Scientist: The surface this nanobody covers is a helical stretch and neighbouring loops of small ribosomal subunit protein bS18 from Gemmataceae, where basic side chains lie beside hydrophobic ones.

The target is: MQPKKLRRHRHLQCRYCTKQGCPRPAFVDYKDVANLKKMMTSNAKLFGRKRSGLCATYQRAMAEAVKRARFMGLLPYVGE

The starting nanobody, numbered sequentially rather than by an antibody scheme, is: QVQLVESGGGLVQAGGSLRLSCTASGRNFRVDIVAWFRQAPGKERDRVSAIMIGDGITWYHDSVKGRFTISRDNAKNTVYLQMNSLKPEDTAVYYCAALVDDPDDPGTSSTYWGQGTQVTVSS

Predicted starting complex, target first:
């Protein structure tokens, strides 16, 4: 199933974005573990953009926040 | 580029103490988080403790809470792990690792590892 055109050009599904755009510079606080967990599977794997609904910039920021939270011990690593 | 140099490992009797040090050096770097890991023979590497360099927030694995203390000396670019009431189960190679912010690509980070230092706790 191809992504809908409106989803590609609008970031209203992105929790960080408004009709006026997405805040920059992008920031996701890795200490806010509850917020990070909303974007993760039960196996502690971060959702891809299709499931998360985040814009590209915030998906990258979320991924960096998860990396830091795992490093700090606030989140588990995905098993290998 | 960042180099991490560990020191302070050794042999100690159960109930004893050791202090590990991890010193970061290099140019144009900002360390965000330092963590201590340990790996015993035949086991997976486990995180022991971590510290956020900017605000000093710490984390400890349950098996070491109350016995180990992580601290920082930002003037020396050094993180310490004070290990008290050591048990034979604490025997492992201890590694420091640092998550370092990229000064040229804000929001991006890289992980650096030390070489490891042996801690042996005898009965």
């Amino acid at each position: 199933m191809q992504p809908k055109k409106l989803r590609r050009h609008r970031h209203l599904q992105c929790r960080y974005c408004t009709k006026q755009g997405c805040p920059r510079p992008a920031f996701v606080d890795y200490k806010d573990v509850a917020n990070l967990k909303k974007m993760m599977t039960s196996n502690a794997k971060l959702f891809g953009r299709k499931r998360s609904g985040l814009c590209a910039t915030y998906q990258r920021a979320m991924a960096e926040a998860v990396k830091r939270a795992r490093f700090m011990g606030l989140l588990p690593y995905v098993g290998e | 580029q960042v180099q991490l140099v560990e020191s302070g490992g050794g042999l100690v009797q159960a109930g004893g103490s050791l202090r590990l040090s991890c010193t970061a050096s290099g140019r144009n770097f900002r360390v965000d988080i330092v963590a201590w890991f340990r790996q015993a023979p035949g086991k997976e590497r486990d995180r022991v403790s971590a510290i956020m360099i900017g605000d000093g927030i710490t984390w400890y694995h349950d098996s070491v809470k109350g016995r180990f203390t992580i601290s920082r000396d930002n003037a020396k670019n050094t993180v310490y792990l004070q290990m008290n009431s050591l048990k034979p189960e604490d025997t492992a190679v201890y590694y420091c690792a640092a998550l370092v912010d990229d000064p040229d690509d804000p929001g991006t980070s890289s992980t650096y590892w030390g070489q490891g230092t042996q801690v042996t706790v005898s009965s």

Colleague: Every structure and binding outcome here is a prediction, with no measurement behind it. Mutations are in the nanobody, and the residues they contact are the target's.

Scientist: In CDR3, Thr111 rests against the target's Phe71. If Thr111Ile were the only change, would predicted binding stay the same?

Colleague: No, it would increase. Isoleucine keeps Phe71 and also reaches Lys67, probably because swapping a hydroxyl for hydrocarbon suits both the ring and the lysine's aliphatic stem. This becomes the working design.

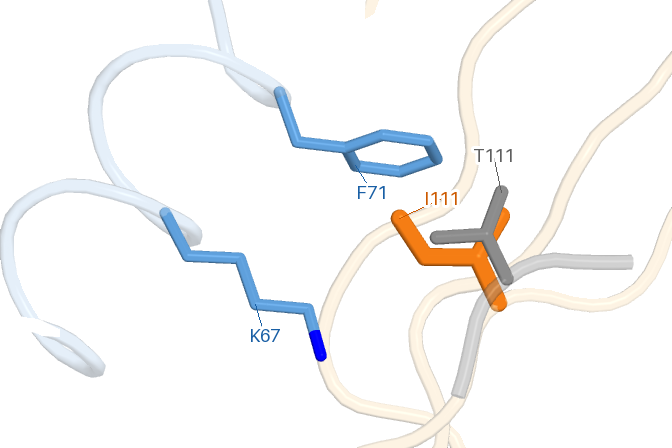
Thr111Ile beside Lys67 and Phe71, with the old side chain gray, the new one orange and target residues blue. Here and below, any dashes link polar atoms that lie close in one sampled model; only those that persist from model to model count as bonds in the text.

Scientist: Thr58 in CDR2 only grazes Met72. Is Thr58Trp harmful or helpful?

Colleague: Very harmful, the predictions say. Tryptophan gains no contact, and the nanobody's Arg47 loses its hydrogen bond to Tyr77. The bulk may disturb the neighbouring framework.

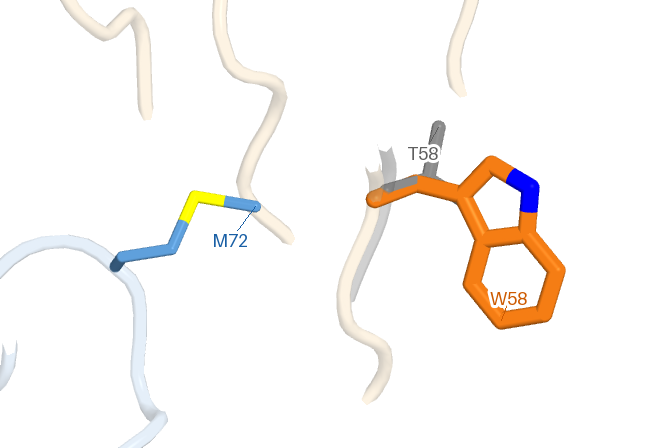
Thr58Trp beside the target's Met72.

Scientist: In CDR3, Ala98 brushes Phe71, Ser110 brushes Lys67, and Ile111 packs against both. Is Ala98Leu + Ser110Met + Ile111Gln deleterious?

Colleague: Yes, severely in the model, which finds no reliable binding pose. Polar glutamine may undo the hydrophobic packing at 111, but the larger residues at 98 and 110 could also be responsible.

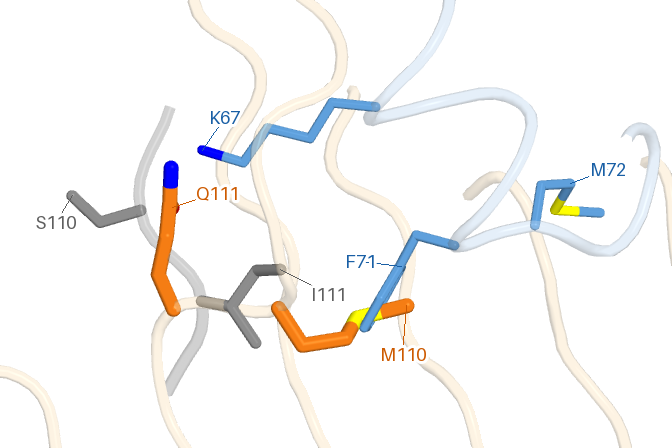
Ile111Gln and Ser110Met overlaid on the working design's pose, with Lys67, Phe71 and Met72.

Scientist: Gly107 in CDR3 lightly touches Glu64 and Arg68. What's Gly107Phe likely to do to binding?

Colleague: Likely diminish it. The ring lies against Ala26, Thr57, Arg60 and Ala61, so the contacts alone don't explain the loss. Perhaps giving up glycine's flexibility costs more than that packing returns.

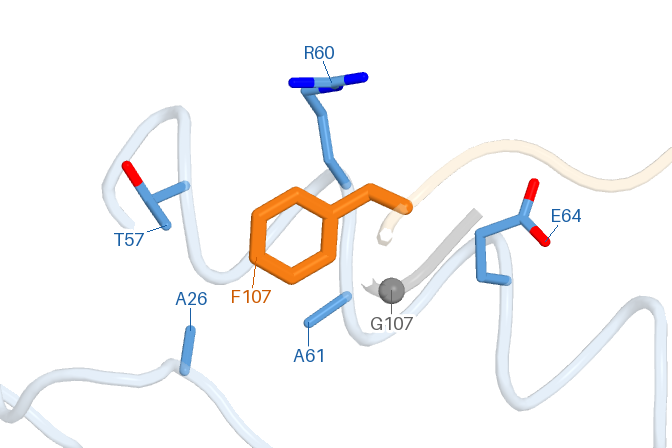
Gly107Phe with Ala26, Thr57, Arg60, Ala61 and Glu64.

Scientist: Ile33 in CDR1 sits among Tyr30, Arg68, Phe71 and Met72. Is binding preserved with Ile33Arg?

Colleague: No, predicted binding falls sharply, with no dependable pose. A long cation presumably fits poorly in a largely hydrophobic site bordered by Arg68.

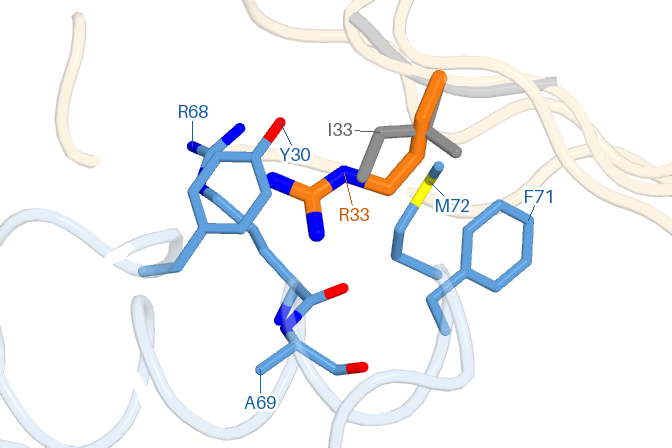
Ile33Arg overlaid on the working design's pose, with Tyr30, Arg68, Ala69, Phe71 and Met72.

Scientist: Asp32 in CDR1 hydrogen-bonds to Tyr30 and forms a salt bridge with Arg68. Met52 in CDR2 contacts Tyr30, Lys31 and Met72, and Ser109 in CDR3 hydrogen-bonds to Glu64 and Lys67. How's binding affected by Asp32Leu + Met52Ile + Ser109Met?

Colleague: Very negatively, by prediction, and the complex can't be placed with confidence. Leucine and methionine can't supply the old polar side-chain bonds, a plausible cause, though no mutation is isolated.

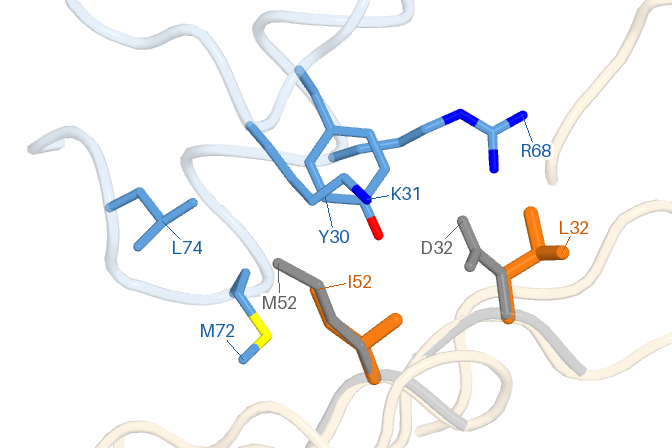
Met52Ile and Asp32Leu overlaid on the working design's pose, with Tyr30, Lys31, Arg68, Met72 and Leu74.

Scientist: Suppose Ile33, beside Phe71, and Ser109, bonded to Glu64 and Lys67, both shrink. With Ile33Ala + Ser109Gly, would modelled binding stay the same?

Colleague: No, it would drop steeply, leaving no convincing pose. Alanine probably leaves a cavity, while glycine removes a hydroxyl and may loosen the loop.

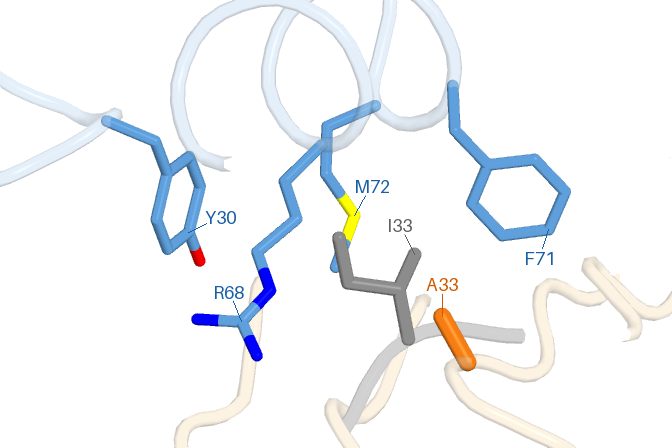
Ile33Ala with Tyr30, Arg68, Phe71 and Met72.

Scientist: Leu99 in CDR3 leans on Arg68 and Phe71. Does Leu99Glu help or harm?

Colleague: It harms predicted binding badly, and no trustworthy pose emerges. An acid near Arg68 sounds attractive, but burying a carboxylate against Phe71 likely costs too much.

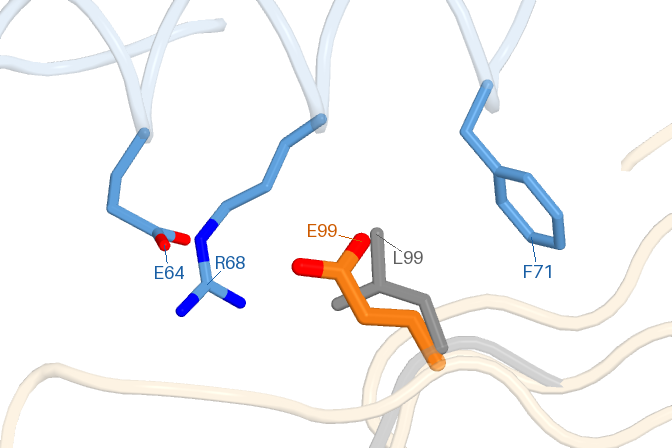
Leu99Glu overlaid on the working design's pose, with Glu64, Arg68 and Phe71.

Scientist: Ile51 in CDR2 skims Met72, Ala98 skims Phe71, and Gly107 skims Glu64 and Arg68. Is Ile51Lys + Ala98Ser + Gly107Glu deleterious?

Colleague: Yes, strongly so in the prediction. All remain marginal contacts, with Glu107 also brushing Pro25 and Ala26, and the nanobody's Ile111 loses Lys67. That hardly explains so large a drop; lysine at 51 might upset the nanobody's own packing.

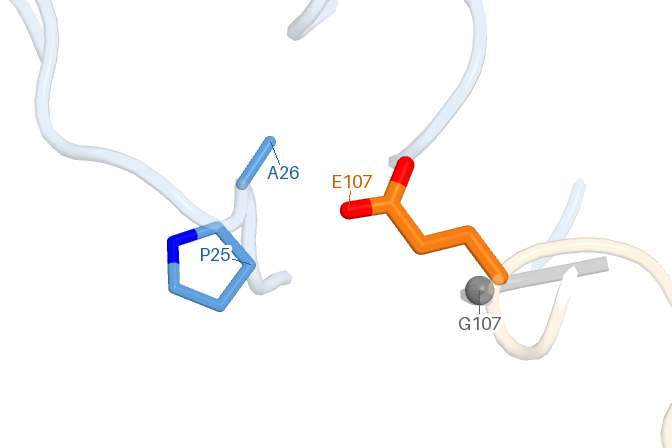
Gly107Glu with the target's Pro25 and Ala26.

Scientist: Ser109 bonds to Glu64 and Lys67 through both backbone and side chain. What's Ser109Lys alone likely to do?

Colleague: Likely weaken binding greatly. Lysine lies against those residues without the hydrogen bonds and brings positive charge near Arg68. The nanobody's Ile33, Phe37 and Arg47 also lose Tyr30, Phe71 and Tyr77 respectively, suggesting the whole interface shifts.

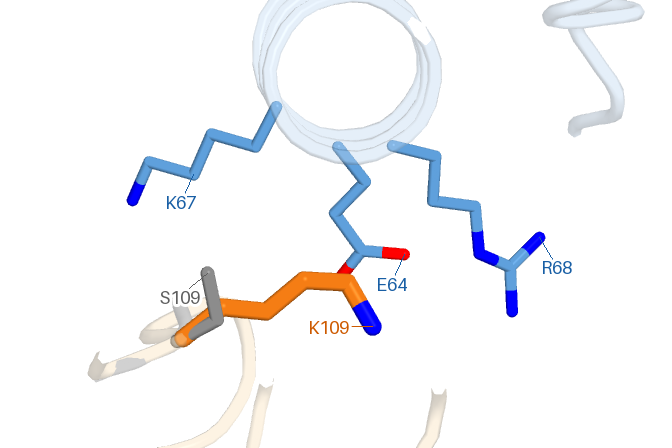
Ser109Lys with Glu64, Lys67 and Arg68, the working design overlaid on the mutant's pose.

Scientist: Asp55 in CDR2 forms a salt bridge with Lys31. In CDR3, Thr108 grazes Glu64 and Arg68, and Ser110 grazes Lys67. Is binding preserved with Asp55Ser + Thr108Ser + Ser110Asp?

Colleague: No, it's predicted to be reduced. Ser108 stays peripheral, and neither Ser55 nor Asp110 holds a steady contact. The nanobody's Trp59 gains Met72 while its Arg47 loses Tyr77. The missing salt bridge is a reasonable but unproven suspect.

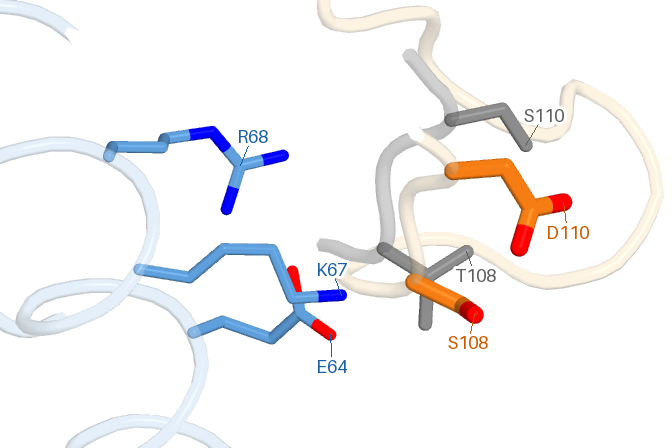
Thr108Ser and Ser110Asp with Glu64, Lys67 and Arg68.

Scientist: Ala35 in CDR1 touches Phe71, as does Leu99, which also meets Arg68. How does Ala35Phe + Leu99Gly affect binding?

Colleague: Very negatively in the model, with no settled pose. The new ring may crowd Phe71, while glycine strips away packing on another side.

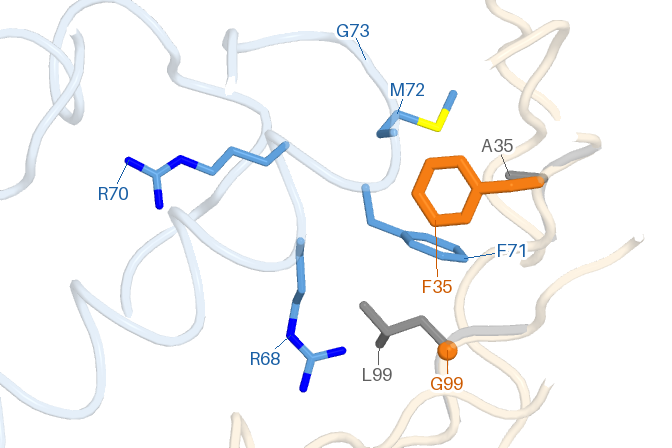
Ala35Phe and Leu99Gly overlaid on the working design's pose, with Arg68, Arg70, Phe71, Met72 and Gly73.

Scientist: Ala50 in CDR2 sits against Met72, which Ile33 also touches. Would Ile33Trp + Ala50Met leave predicted binding unchanged?

Colleague: No, it would fall a long way, and the docking becomes uncertain. Both replacements are hydrophobic but larger, so together they probably overfill the space.

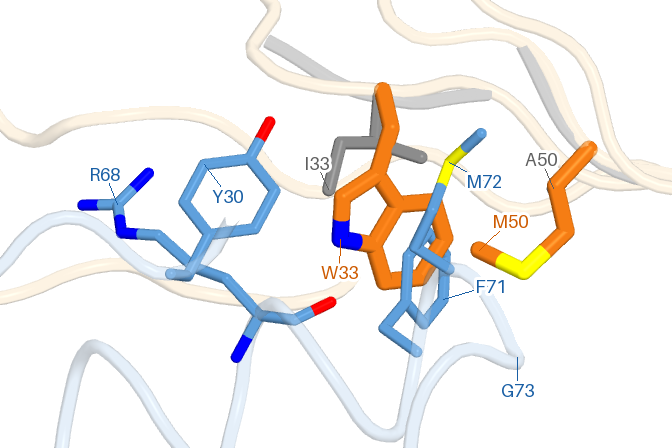
Ile33Trp and Ala50Met overlaid on the working design's pose, with Tyr30, Arg68, Phe71, Met72 and Gly73.

Scientist: Take Ala50 again, on Met72, with Leu99, on Arg68 and Phe71. Is Ala50Pro + Leu99Met harmful or helpful?

Colleague: Very harmful, going by the prediction. Both keep their partners and Met99 adds Lys67, but the nanobody's Ile33 loses Tyr30, and its Met52 and Asp55 lose Lys31. Proline may distort the strand leading into CDR2, though methionine could contribute.

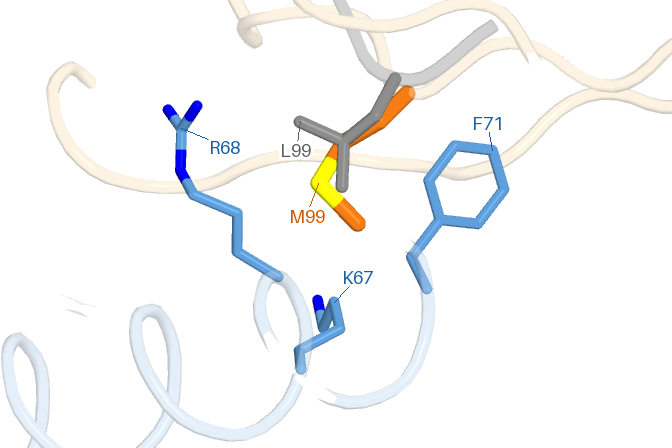
Leu99Met with Lys67, Arg68 and Phe71.

Scientist: Asp101 in CDR3 forms a salt bridge with Arg68, which Ile33 packs against. Is Ile33His + Asp101Tyr deleterious?

Colleague: Yes, markedly, as computed; no credible pose appears. Histidine's polar ring may suit the hydrophobic site poorly, but its effect can't be separated from the tyrosine's.

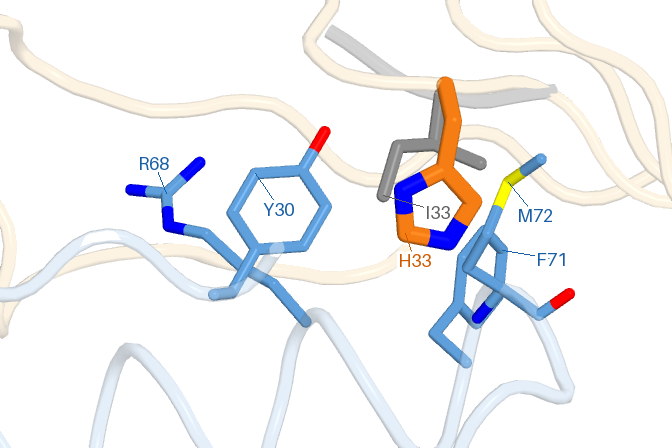
Ile33His overlaid on the working design's pose, with Tyr30, Arg68, Phe71 and Met72.

Scientist: Met52 rests on Tyr30, Lys31 and Met72, while Gly107 and Thr108 just brush Glu64 and Arg68. What's Met52Asp + Gly107Tyr + Thr108Ser likely to do?

Colleague: Likely enhance binding, and this becomes the working design. Asp52 hydrogen-bonds to Tyr30 and forms a salt bridge with Lys31. Tyr107 packs where phenylalanine did and adds a hydrogen bond to the Ala26 backbone, while Ser108 only grazes Glu64. The nanobody's Ile57, Trp59 and Asp105 pick up Lys31, Met72 and Arg60 respectively. The new polar bonds may explain the gain, but the credit belongs to the combination.

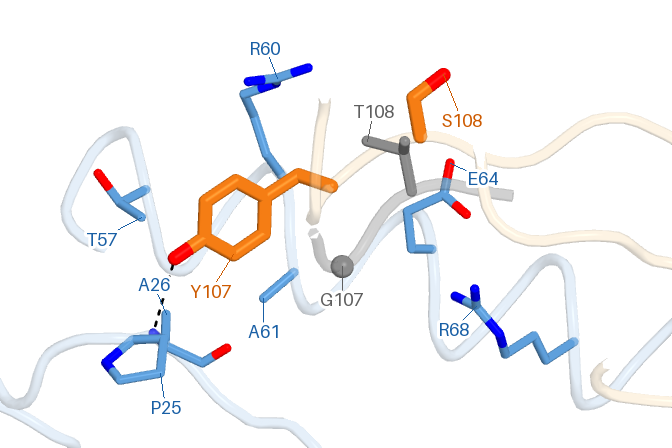
Gly107Tyr and Thr108Ser with Pro25, Ala26, Thr57, Arg60, Ala61, Glu64 and Arg68.

Scientist: Asp32 and Asp101 both form salt bridges with Arg68. Is binding preserved with Asp32Glu + Asp101Pro?

Colleague: Preserved and improved, the model says, so both are carried forward. The longer Glu32 keeps its salt bridge and also packs along Arg68, which Pro101 hardly touches. The nanobody's Ser109 gains a backbone hydrogen bond to Glu64, though its Ile33 loses Met72. One well-placed acid may suffice, and proline may steady CDR3.

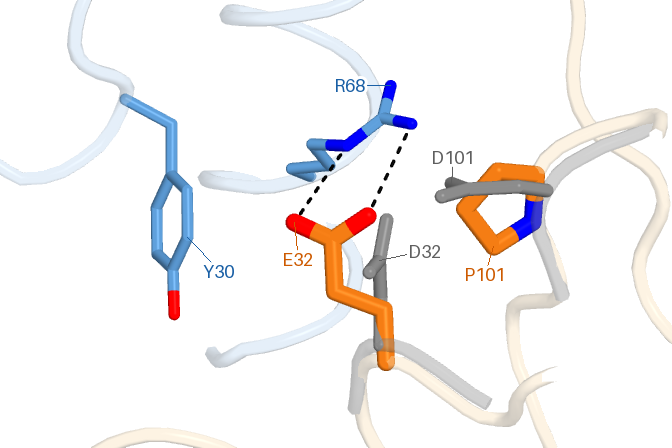
Asp32Glu and Asp101Pro with Tyr30 and Arg68.

Scientist: Asn28 in CDR1 and Pro103 in CDR3 make no lasting contact, and Ile57 in CDR2 lies on Lys31. How's binding affected by Asn28Thr + Ile57Phe + Pro103Asp?

Colleague: It isn't, really, in the prediction, so the working design stays. Thr28 and Asp103 remain unengaged, while Phe57 adds Met72 and Leu74. The nanobody's Ile33 regains Met72, and its Arg47 trades the Phe71 backbone for contacts with Leu75 and Tyr77. The gains may be offset or too peripheral to matter.

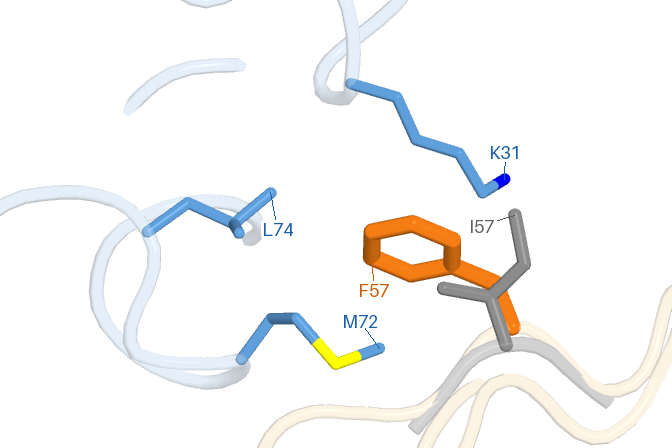
Ile57Phe with Lys31, Met72 and Leu74.

Scientist: Arg30 in CDR1 has no steady partner, and Ile57 still lies on Lys31. With Arg30Asn + Ile57Phe, would predicted binding stay the same?

Colleague: Yes, about the same, and neither is kept. Asn30 finds no partner, Phe57 again extends to Met72 and Leu74, and Ile33 regains Met72. Extra packing at this edge seems to buy little.

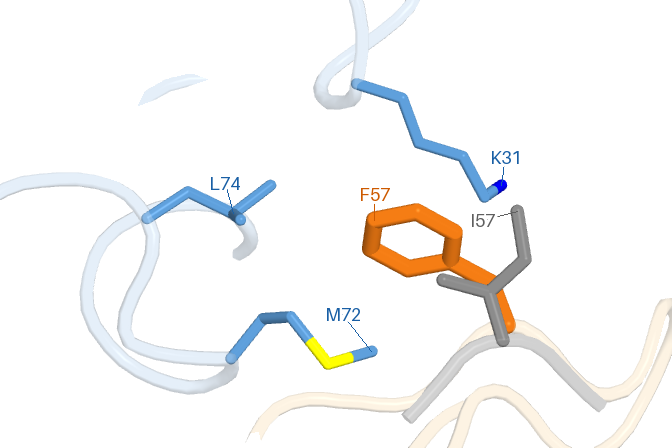
Ile57Phe in this mutant, beside Lys31, Met72 and Leu74.

Scientist: Which design comes out best overall?

Colleague: The one carrying Asp32Glu + Met52Asp + Asp101Pro + Gly107Tyr + Thr108Ser + Thr111Ile. It's predicted to bind far better than the start, with a confidently modelled interface.

Its sequence is: QVQLVESGGGLVQAGGSLRLSCTASGRNFRVEIVAWFRQAPGKERDRVSAIDIGDGITWYHDSVKGRFTISRDNAKNTVYLQMNSLKPEDTAVYYCAALVPDPDDPYSSSIYWGQGTQVTVSS

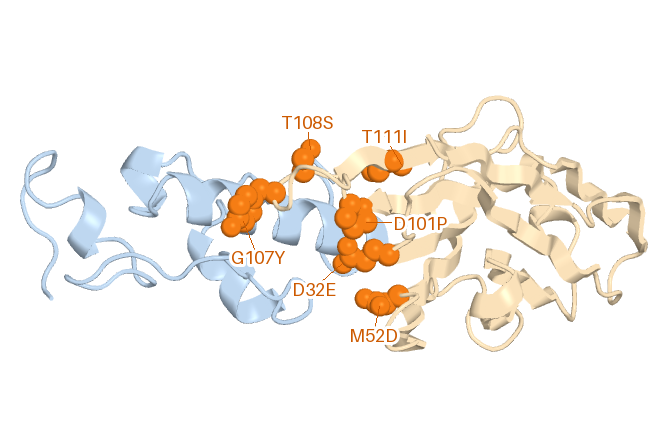
The final complex, with the target pale blue, the nanobody pale orange and side chains changed from the start as orange spheres.

Scientist: So what does this target want from a binder?

Colleague: The predictions favor a closely fitted hydrophobic centre. The nanobody's Ile33, Ala35, Phe37, Ala97, Leu99 and Ile111 surround the target's Phe71. Its Ala50 and Trp59 cover Met72, and its Arg47 hydrogen-bonds to the backbone of Arg70 and Phe71.

Around that centre they favor acids facing the target's basic residues: Glu32 for Arg68, Asp52 and Asp55 for Lys31, and Asp105 for Arg60. A small serine at 109 bonds to Glu64 and Lys67. Tyrosine at 107 packs and hydrogen-bonds at Ala26, though it's supported only in combination and phenylalanine alone does worse.

They disfavor arginine at 33, glutamate at 99, lysine at 109 and tryptophan at 58. Mutants that resize the central side chains also fare badly, though always with several changes together. Extra contacts alone don't ensure better predicted binding.